Student: Which surface of the target, the sulfur carrier protein ThiS from Bacteroidales, does this antibody Fv cover?

The target sequence is: MNIKINNKTTETFASDLRELAKELGLPERGVAMALGGQMVQRDAWAATSLRDGDSVIIIKAVCGG

The starting binder is: VH: QVQLVQSGAEVKKPGSSVKVSCRASGGSSDYYDRSWVRQAPGQGLEWMGGIFLDYGLPHYAQKFQGRVTITADASTSTAYMELSSLRSEDTAVYYCARDRLRLYGLILVLSLGDNYWGQGTLVTVSS VL: AIRMTQSPSSVSASVGDRVTITCRASQSIYKFLAWYQQKPGKAPKLLIYSASTLRSGVPSRFSGSGSGTDFTLTISSLQPEDFATYYCQQFDLWGMTFGPGTKVDIK

In silico complex, binder last:
Amino acid sequence: MNIKINNKTTETFASDLRELAKELGLPERGVAMALGGQMVQRDAWAATSLRDGDSVIIIKAVCGG
Amino acid sequence: QVQLVQSGAEVKKPGSSVKVSCRASGGSSDYYDRSWVRQAPGQGLEWMGGIFLDYGLPHYAQKFQGRVTITADASTSTAYMELSSLRSEDTAVYYCARDRLRLYGLILVLSLGDNYWGQGTLVTVSS
Amino acid sequence: AIRMTQSPSSVSASVGDRVTITCRASQSIYKFLAWYQQKPGKAPKLLIYSASTLRSGVPSRFSGSGSGTDFTLTISSLQPEDFATYYCQQFDLWGMTFGPGTKVDIK
Repeated sequence: MNIKINNKTTETFASDLRELAKELGLPERGVAMALGGQMVQRDAWAATSLRDGDSVIIIKAVCGG
Repeated sequence: QVQLVQSGAEVKKPGSSVKVSCRASGGSSDYYDRSWVRQAPGQGLEWMGGIFLDYGLPHYAQKFQGRVTITADASTSTAYMELSSLRSEDTAVYYCARDRLRLYGLILVLSLGDNYWGQGTLVTVSS
Repeated sequence: AIRMTQSPSSVSASVGDRVTITCRASQSIYKFLAWYQQKPGKAPKLLIYSASTLRSGVPSRFSGSGSGTDFTLTISSLQPEDFATYYCQQFDLWGMTFGPGTKVDIK
């Protein structure tokens, strides 16, 4: 399916936000996601389905080291 | 180079609302997270909420949920914090702070060392 | 929500003293911890981010250490301009939590 990640059209095989995070190799900490303009807590990622044309915002914090 | 300029001090009556502005100037035109932190006289720092400026995505501390509204105008790089149903214990200096986001590939990355604060806005709530 | 504590709440010290301030998080925050200095009537100033990274322009007498739940700010040789209140701050992209602060006063 095609979704937008930070306004960039991206093909994904993920069906939910947890699968998307895994597909993108996101770290276990310091990551926030929003779907359709709503912030989604990490413990709700697996329950948050993706649909074709969805808009996802992904932000991470970088630690030194 | 980056300056955060806040609106002026305000005196308010209990039960009213206050709206404080915070405008950024200087720096690049990239994405920003803008936070609001208050400090009552003689007290510590208390985070109230923030907004991802260019996305209009607010987030709030649980204590202030329902009383605070944070909005943004990305075209002027300005964030606003409105606190309603004011009480005397809301007397404080209200600060805005900014952290920078940068887009690396598909992912927005928050730059933790790129932190700037406004001068503060004193809000006094008295009858 | 994550609770932050600081110890001590205040310390009286002399110029040249080594000052150590500790900060504890109620659960692991990895290295998402910052230290701020605040002088009366002024906005907080970031000293250290990512637990141990010194912000550009901050004197090298300031250092930070720790990860997980326990963090330390050290001033190796206290200077007159270092008399201030110091806050630790947990960073989360969903929000922030400040410690209660540690006041460093002249003895």

Tutor: It covers the strand from I57 to A61, the tail after it, and nearby patches around N6, R29 and M39. CDR-H3 runs along that strand, CDR-H2 lies near I57 and M39, and the light chain reaches from R29 to C63. All structures and binding effects here are computed, not measured. H: and L: mark the binder's heavy and light chains, target residues have no prefix, and numbering is sequential along each chain. Each mutant is compared with the baseline, the best design so far.

Student: Does H:L108V, in CDR-H3, improve predicted binding?

Tutor: No, it is a regression. The leucine rests against N6 and I59 while its backbone hydrogen-bonds to I58 and K60. The valine mutant cannot be placed with confidence, so I can only infer that the shorter, branched side chain fits less well.

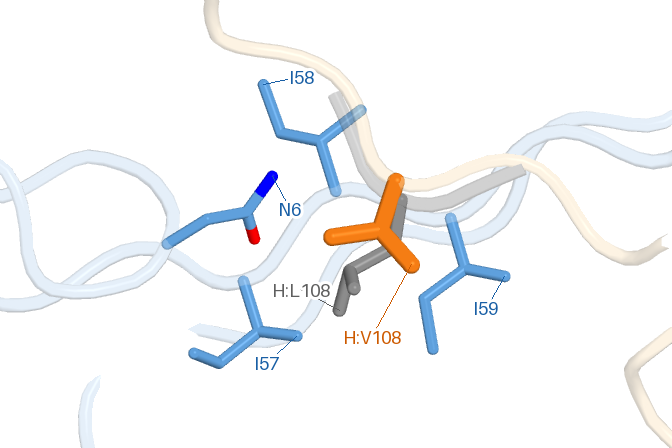
H:L108V is shown near N6, I57, I58 and I59, with the old side chain gray, the new one orange and target residues blue. The close-ups each come from a single predicted structure, whose polar contacts are dashed; a bond that most other predictions lack is treated as absent in the text.

Student: What is the predicted effect of H:L106D?

Tutor: Negative, and strongly so. This leucine lies against I5 and K8, with a backbone hydrogen bond to N6. The mutant's pose is uncertain, but burying a charge beside I5 would probably be costly, even with a lysine nearby.

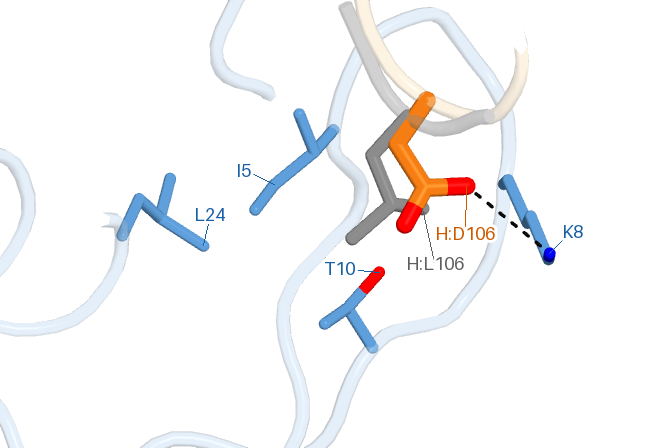
H:L106D is shown with I5, K8, T10 and L24.

Student: Is H:L103I tolerated without loss of affinity?

Tutor: No, affinity is predicted to fall. The leucine only grazes N6 and K8, and the isoleucine grazes just K8. Such faint contacts hardly explain the loss; earlier branching may disturb the shape of CDR-H3.

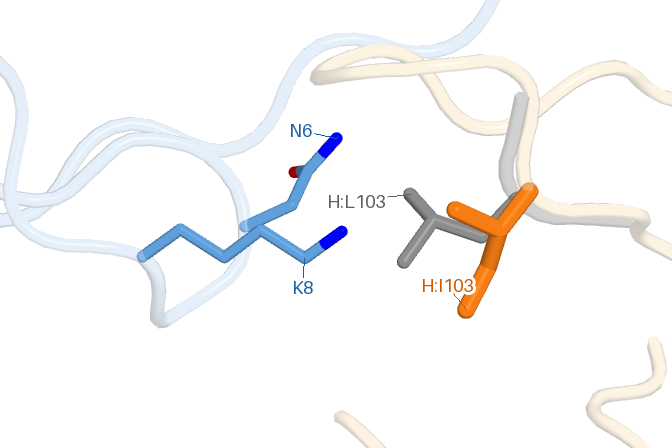
H:L103I is shown with N6 and K8.

Student: Is H:V109E expected to enhance or reduce affinity?

Tutor: It is expected to enhance it. Glutamate keeps the valine's contacts with K60 and V62 and adds a salt bridge to K60, the likely source of the gain. Elsewhere, L:D92 gains a hydrogen bond to the G30 backbone and L:W94 loses touch with A32. This mutant becomes the baseline.

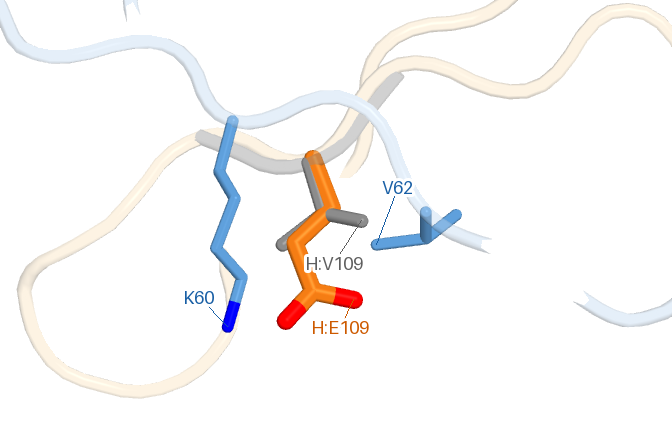
H:V109E is shown with K60 and V62.

Student: Does H:S111N leave binding unchanged?

Tutor: Yes, it is about the same in the prediction. Serine brushes V62, while asparagine makes no lasting contact. The L:D92 hydrogen bond and the contact of L:F32 with V62 also go, at no evident cost. The baseline keeps serine.

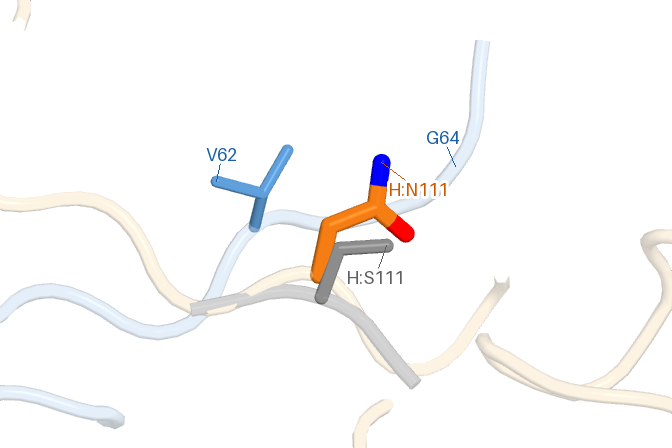
H:S111N is shown with V62 and G64.

Student: Could H:L110Y give the binder a tighter hold?

Tutor: Yes, the modelled hold is tighter. Both residues form backbone hydrogen bonds with K60 and V62, but tyrosine also reaches I59, and H:L101 now meets I59 too. Covering that hydrophobic side chain plausibly outweighs losing the L:D92 hydrogen bond and the contact of L:L93 with V31. The swap joins the baseline.

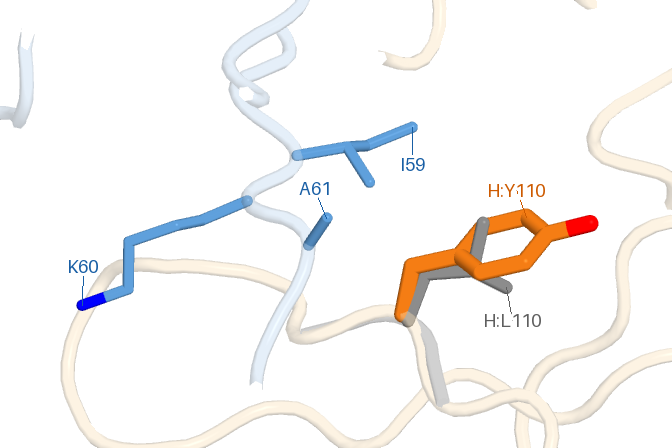
H:L110Y is shown with I59, K60 and A61.

Student: Does L:L93E, in CDR-L3, represent an improvement?

Tutor: No, a predicted regression. Leucine nestles among A32, I59, K60 and A61, whereas glutamate settles on none of them. L:F32 also loses R29, and L:W94 loses Q41. Despite K60, this patch is largely nonpolar and probably cannot make up for stripping water from a carboxylate.

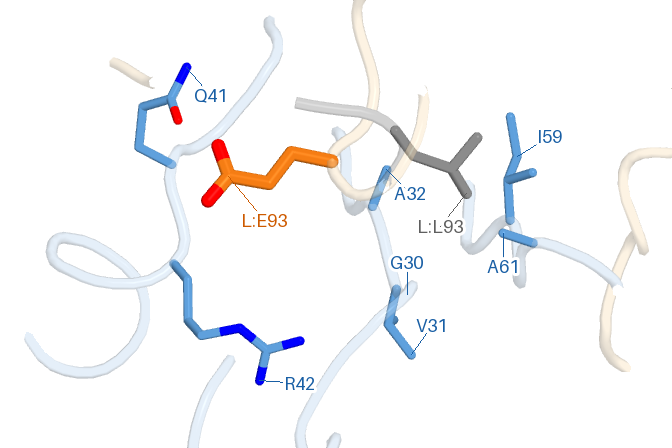
L:L93E is shown with G30, V31, A32, Q41, R42, I59 and A61.

Student: What effect does L:F32I have, in CDR-L1?

Tutor: A neutral one, as computed. Phenylalanine spans R29, G30, A61, V62 and C63, while isoleucine keeps only A61 and C63. The ring's wider reach seems to add little, though the baseline retains it.

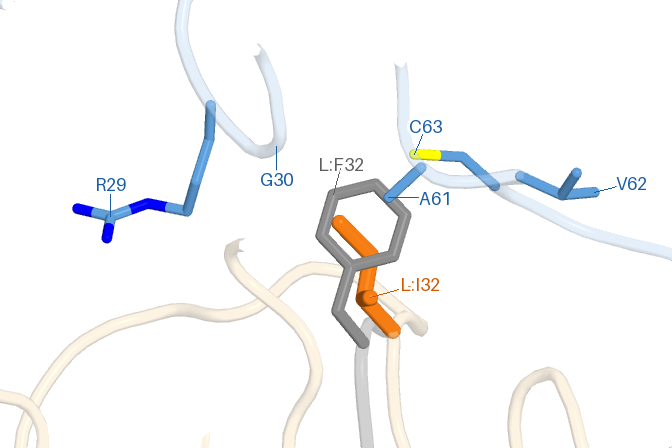
L:F32I is shown with R29, G30, A61, V62 and C63.

Student: Can the binder take H:E109W without losing affinity?

Tutor: No, the prediction is a loss. Both side chains touch V62, and with tryptophan H:I107 loses L26. The glutamate's salt bridge is not evident in this baseline, so I cannot simply blame a broken bond. Still, an acid near K60 seems to suit the site better than a bulky ring.

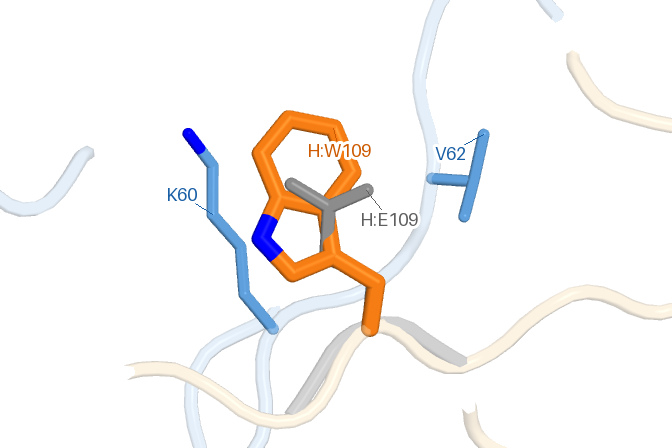
H:E109W is shown with K60 and V62.

Student: Should H:L108G raise or lower affinity?

Tutor: It is expected to lower it sharply. The backbone bonds to I58 and K60 survive, but the contacts with N6 and I59 vanish. H:Y110 also loses I59, H:L57 loses Q38, and H:G105 loses its backbone bond to K8. Glycine probably leaves a gap and loosens the loop, and backbone pairing alone does not compensate.

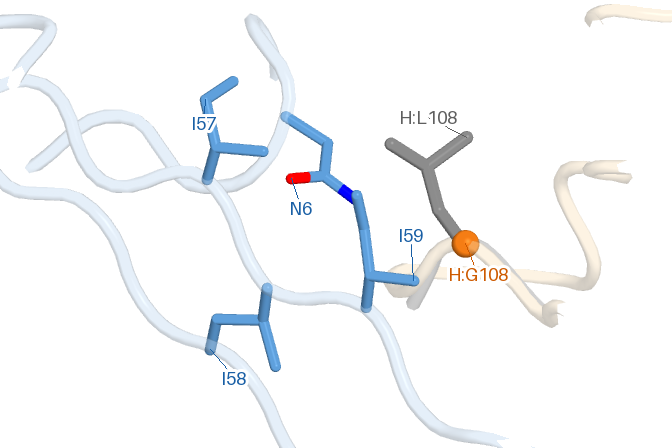
H:L108G is shown with N6, I57, I58 and I59.

Student: Does binding stay the same with H:L106Y?

Tutor: No, predicted binding goes down. Tyrosine preserves the leucine's contacts with I5, K8 and N6 and even reaches L24. However, H:G105 loses its bond to K8 and H:I107 loses L26, so the ring may be displacing its neighbours. With the aspartate result, this suggests a site for a medium-sized nonpolar residue.

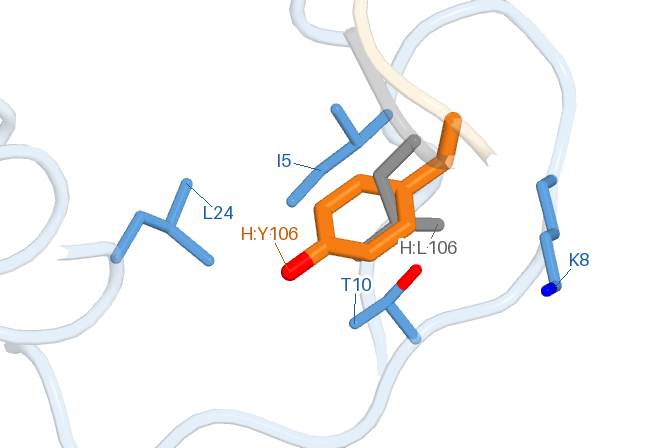
H:L106Y is shown with I5, K8, T10 and L24.

Student: Could H:H59W, in CDR-H2, tighten the hold?

Tutor: No, the modelled hold stays similar. Histidine skims M39 and tryptophan leans firmly on it, but L:W94 gives up M39 and Q41. Although the L:D92 hydrogen bond and the contact of L:L93 with V31 return, it looks like an even trade. Histidine stays.

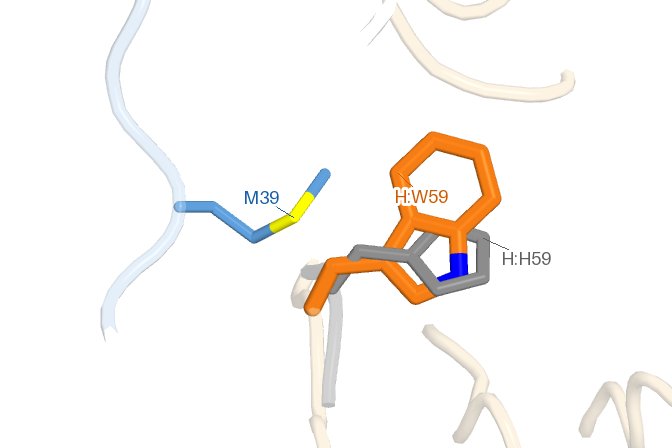
H:H59W is shown with M39.

Student: Is H:L108I an improvement?

Tutor: No, it is predicted to be a regression. Isoleucine keeps the contacts with N6 and I59 and the backbone bonds, and L:L93 regains V31. Yet H:L101 and H:Y110 both lose I59, and H:L57 loses Q38. Since valine and glycine also fare worse, leucine's particular shape probably helps the surrounding residues settle.

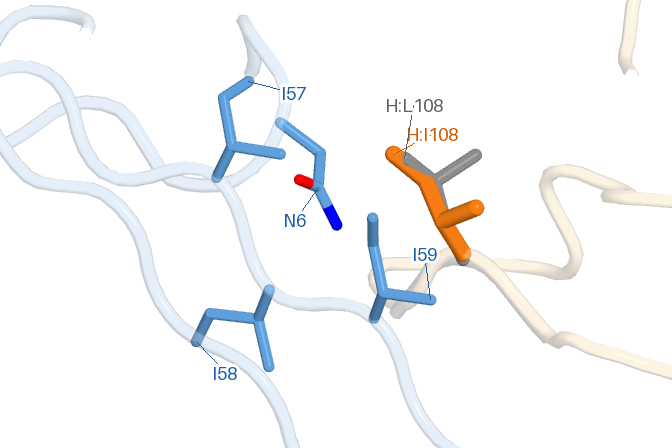
H:L108I is shown with N6, I57, I58 and I59.

Student: How does H:Y55I affect binding?

Tutor: Neutrally, by prediction. Either side chain sits against I57, and H:L57 loses Q38 without an evident penalty. A nonpolar contact seems sufficient at this CDR-H2 position, with or without a ring. The swap is not carried forward.

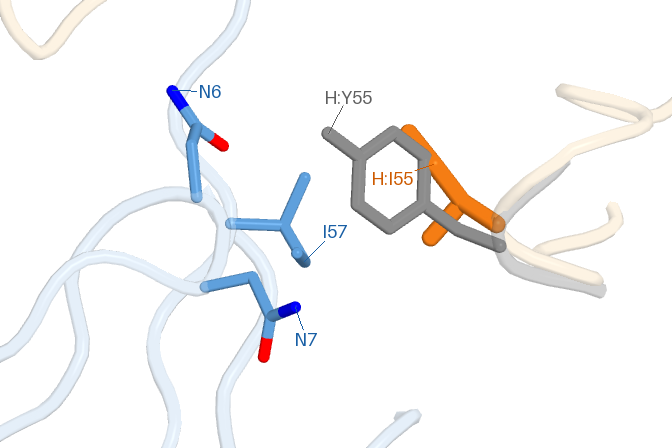
H:Y55I is shown with N6, N7 and I57.

Student: Is L:F91W tolerated, in CDR-L3?

Tutor: Yes, with predicted affinity about unchanged. The larger ring turns a glancing contact with A61 into a firm one, but H:Y110 loses I59, and the changes may cancel. Phenylalanine remains.

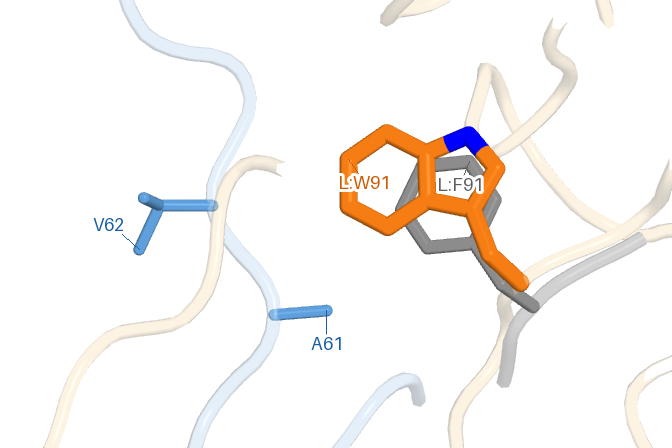
L:F91W is shown with A61 and V62.

Student: Is H:F52Y expected to be enhancing or reducing?

Tutor: Enhancing, according to the prediction. Both rings lie across M39 and I59 from CDR-H2, and the added hydroxyl shows no hydrogen bond to the target. L:D92 regains its bond to G30 and L:L93 regains V31, but that also happens with the neutral H:H59W, so the contacts leave the gain unexplained. This is the new baseline.

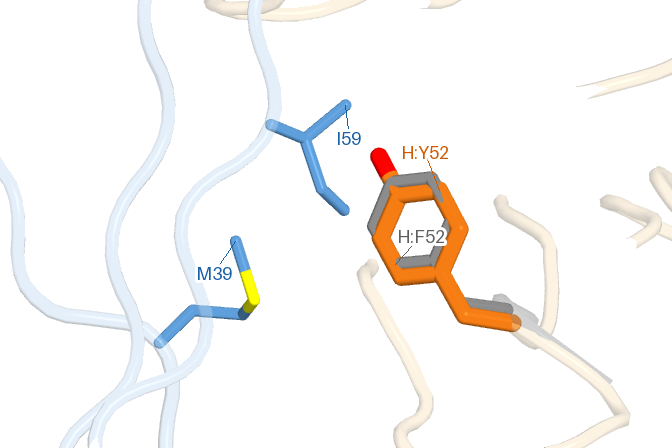
H:F52Y is shown with M39 and I59.

Student: Does H:Y55L/H:G113D/L:I29V/L:F32L leave binding unchanged?

Tutor: No, predicted binding goes up. H:L55 keeps I57 but drops the contacts that tyrosine makes with N6 and N7 in this baseline. L:L32 keeps R29, A61 and C63 while releasing G30 and V62. Positions H:113 and L:29 make no persistent target contact before or after. Elsewhere, H:L103 settles against N6, L:W94 regains A32, and L:Y30 shifts from C63 to R29. The swaps arrive together, so none can be credited alone, and all are kept.

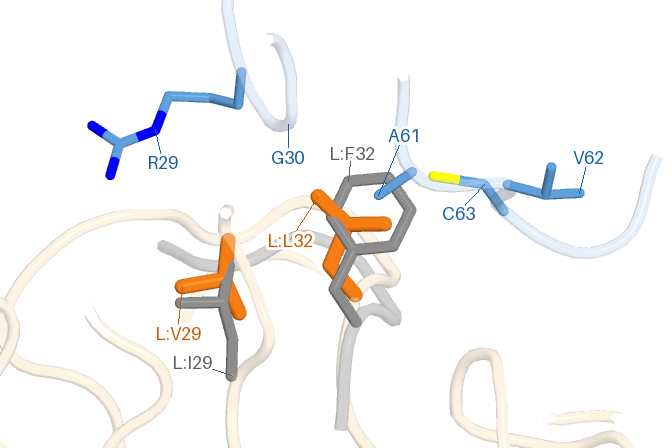
L:F32L and L:I29V are shown with R29, G30, A61, V62 and C63.

Student: Which design comes out best overall?

Tutor: That last mutant, which is predicted to bind far better than the start, with a confidently modelled interface. It carries H:F52Y/H:Y55L/H:V109E/H:L110Y/H:G113D/L:I29V/L:F32L.

Its sequence is: VH: QVQLVQSGAEVKKPGSSVKVSCRASGGSSDYYDRSWVRQAPGQGLEWMGGIYLDLGLPHYAQKFQGRVTITADASTSTAYMELSSLRSEDTAVYYCARDRLRLYGLILEYSLDDNYWGQGTLVTVSS VL: AIRMTQSPSSVSASVGDRVTITCRASQSVYKLLAWYQQKPGKAPKLLIYSASTLRSGVPSRFSGSGSGTDFTLTISSLQPEDFATYYCQQFDLWGMTFGPGTKVDIK

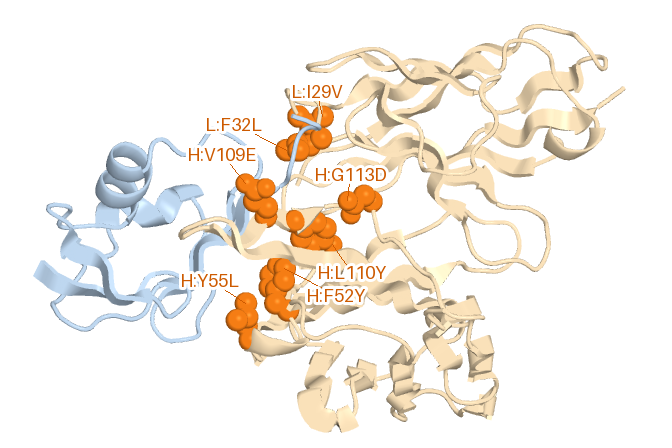
The whole final complex is shown with the target pale blue, the binder pale orange and the side chains that differ from the start as orange spheres.

Student: So what does this target want from a binder?

Tutor: The predictions favor a CDR-H3 that pairs its backbone with I58, K60 and V62 and surrounds I59 with well-fitted side chains. That means leucine at H:108 and tyrosine at H:110, with tyrosine at H:52 bridging I59 and M39. They also favor leucine at H:106 against I5 and K8, leucine at L:93 over A32 and I59, and glutamate at H:109 beside K60. In the final model, L:Q27, L:Y30 and L:D92 add polar contacts with E28 and R29, though no swap tests them.

There is more freedom at H:55 and L:32, where aliphatic residues can replace rings, while larger rings at H:59 and L:91 bring no predicted gain. The predictions argue against acids at H:106 and L:93, bulky rings at H:106 and H:109, isoleucine at H:103, and shortening or rebranching the leucine at H:108.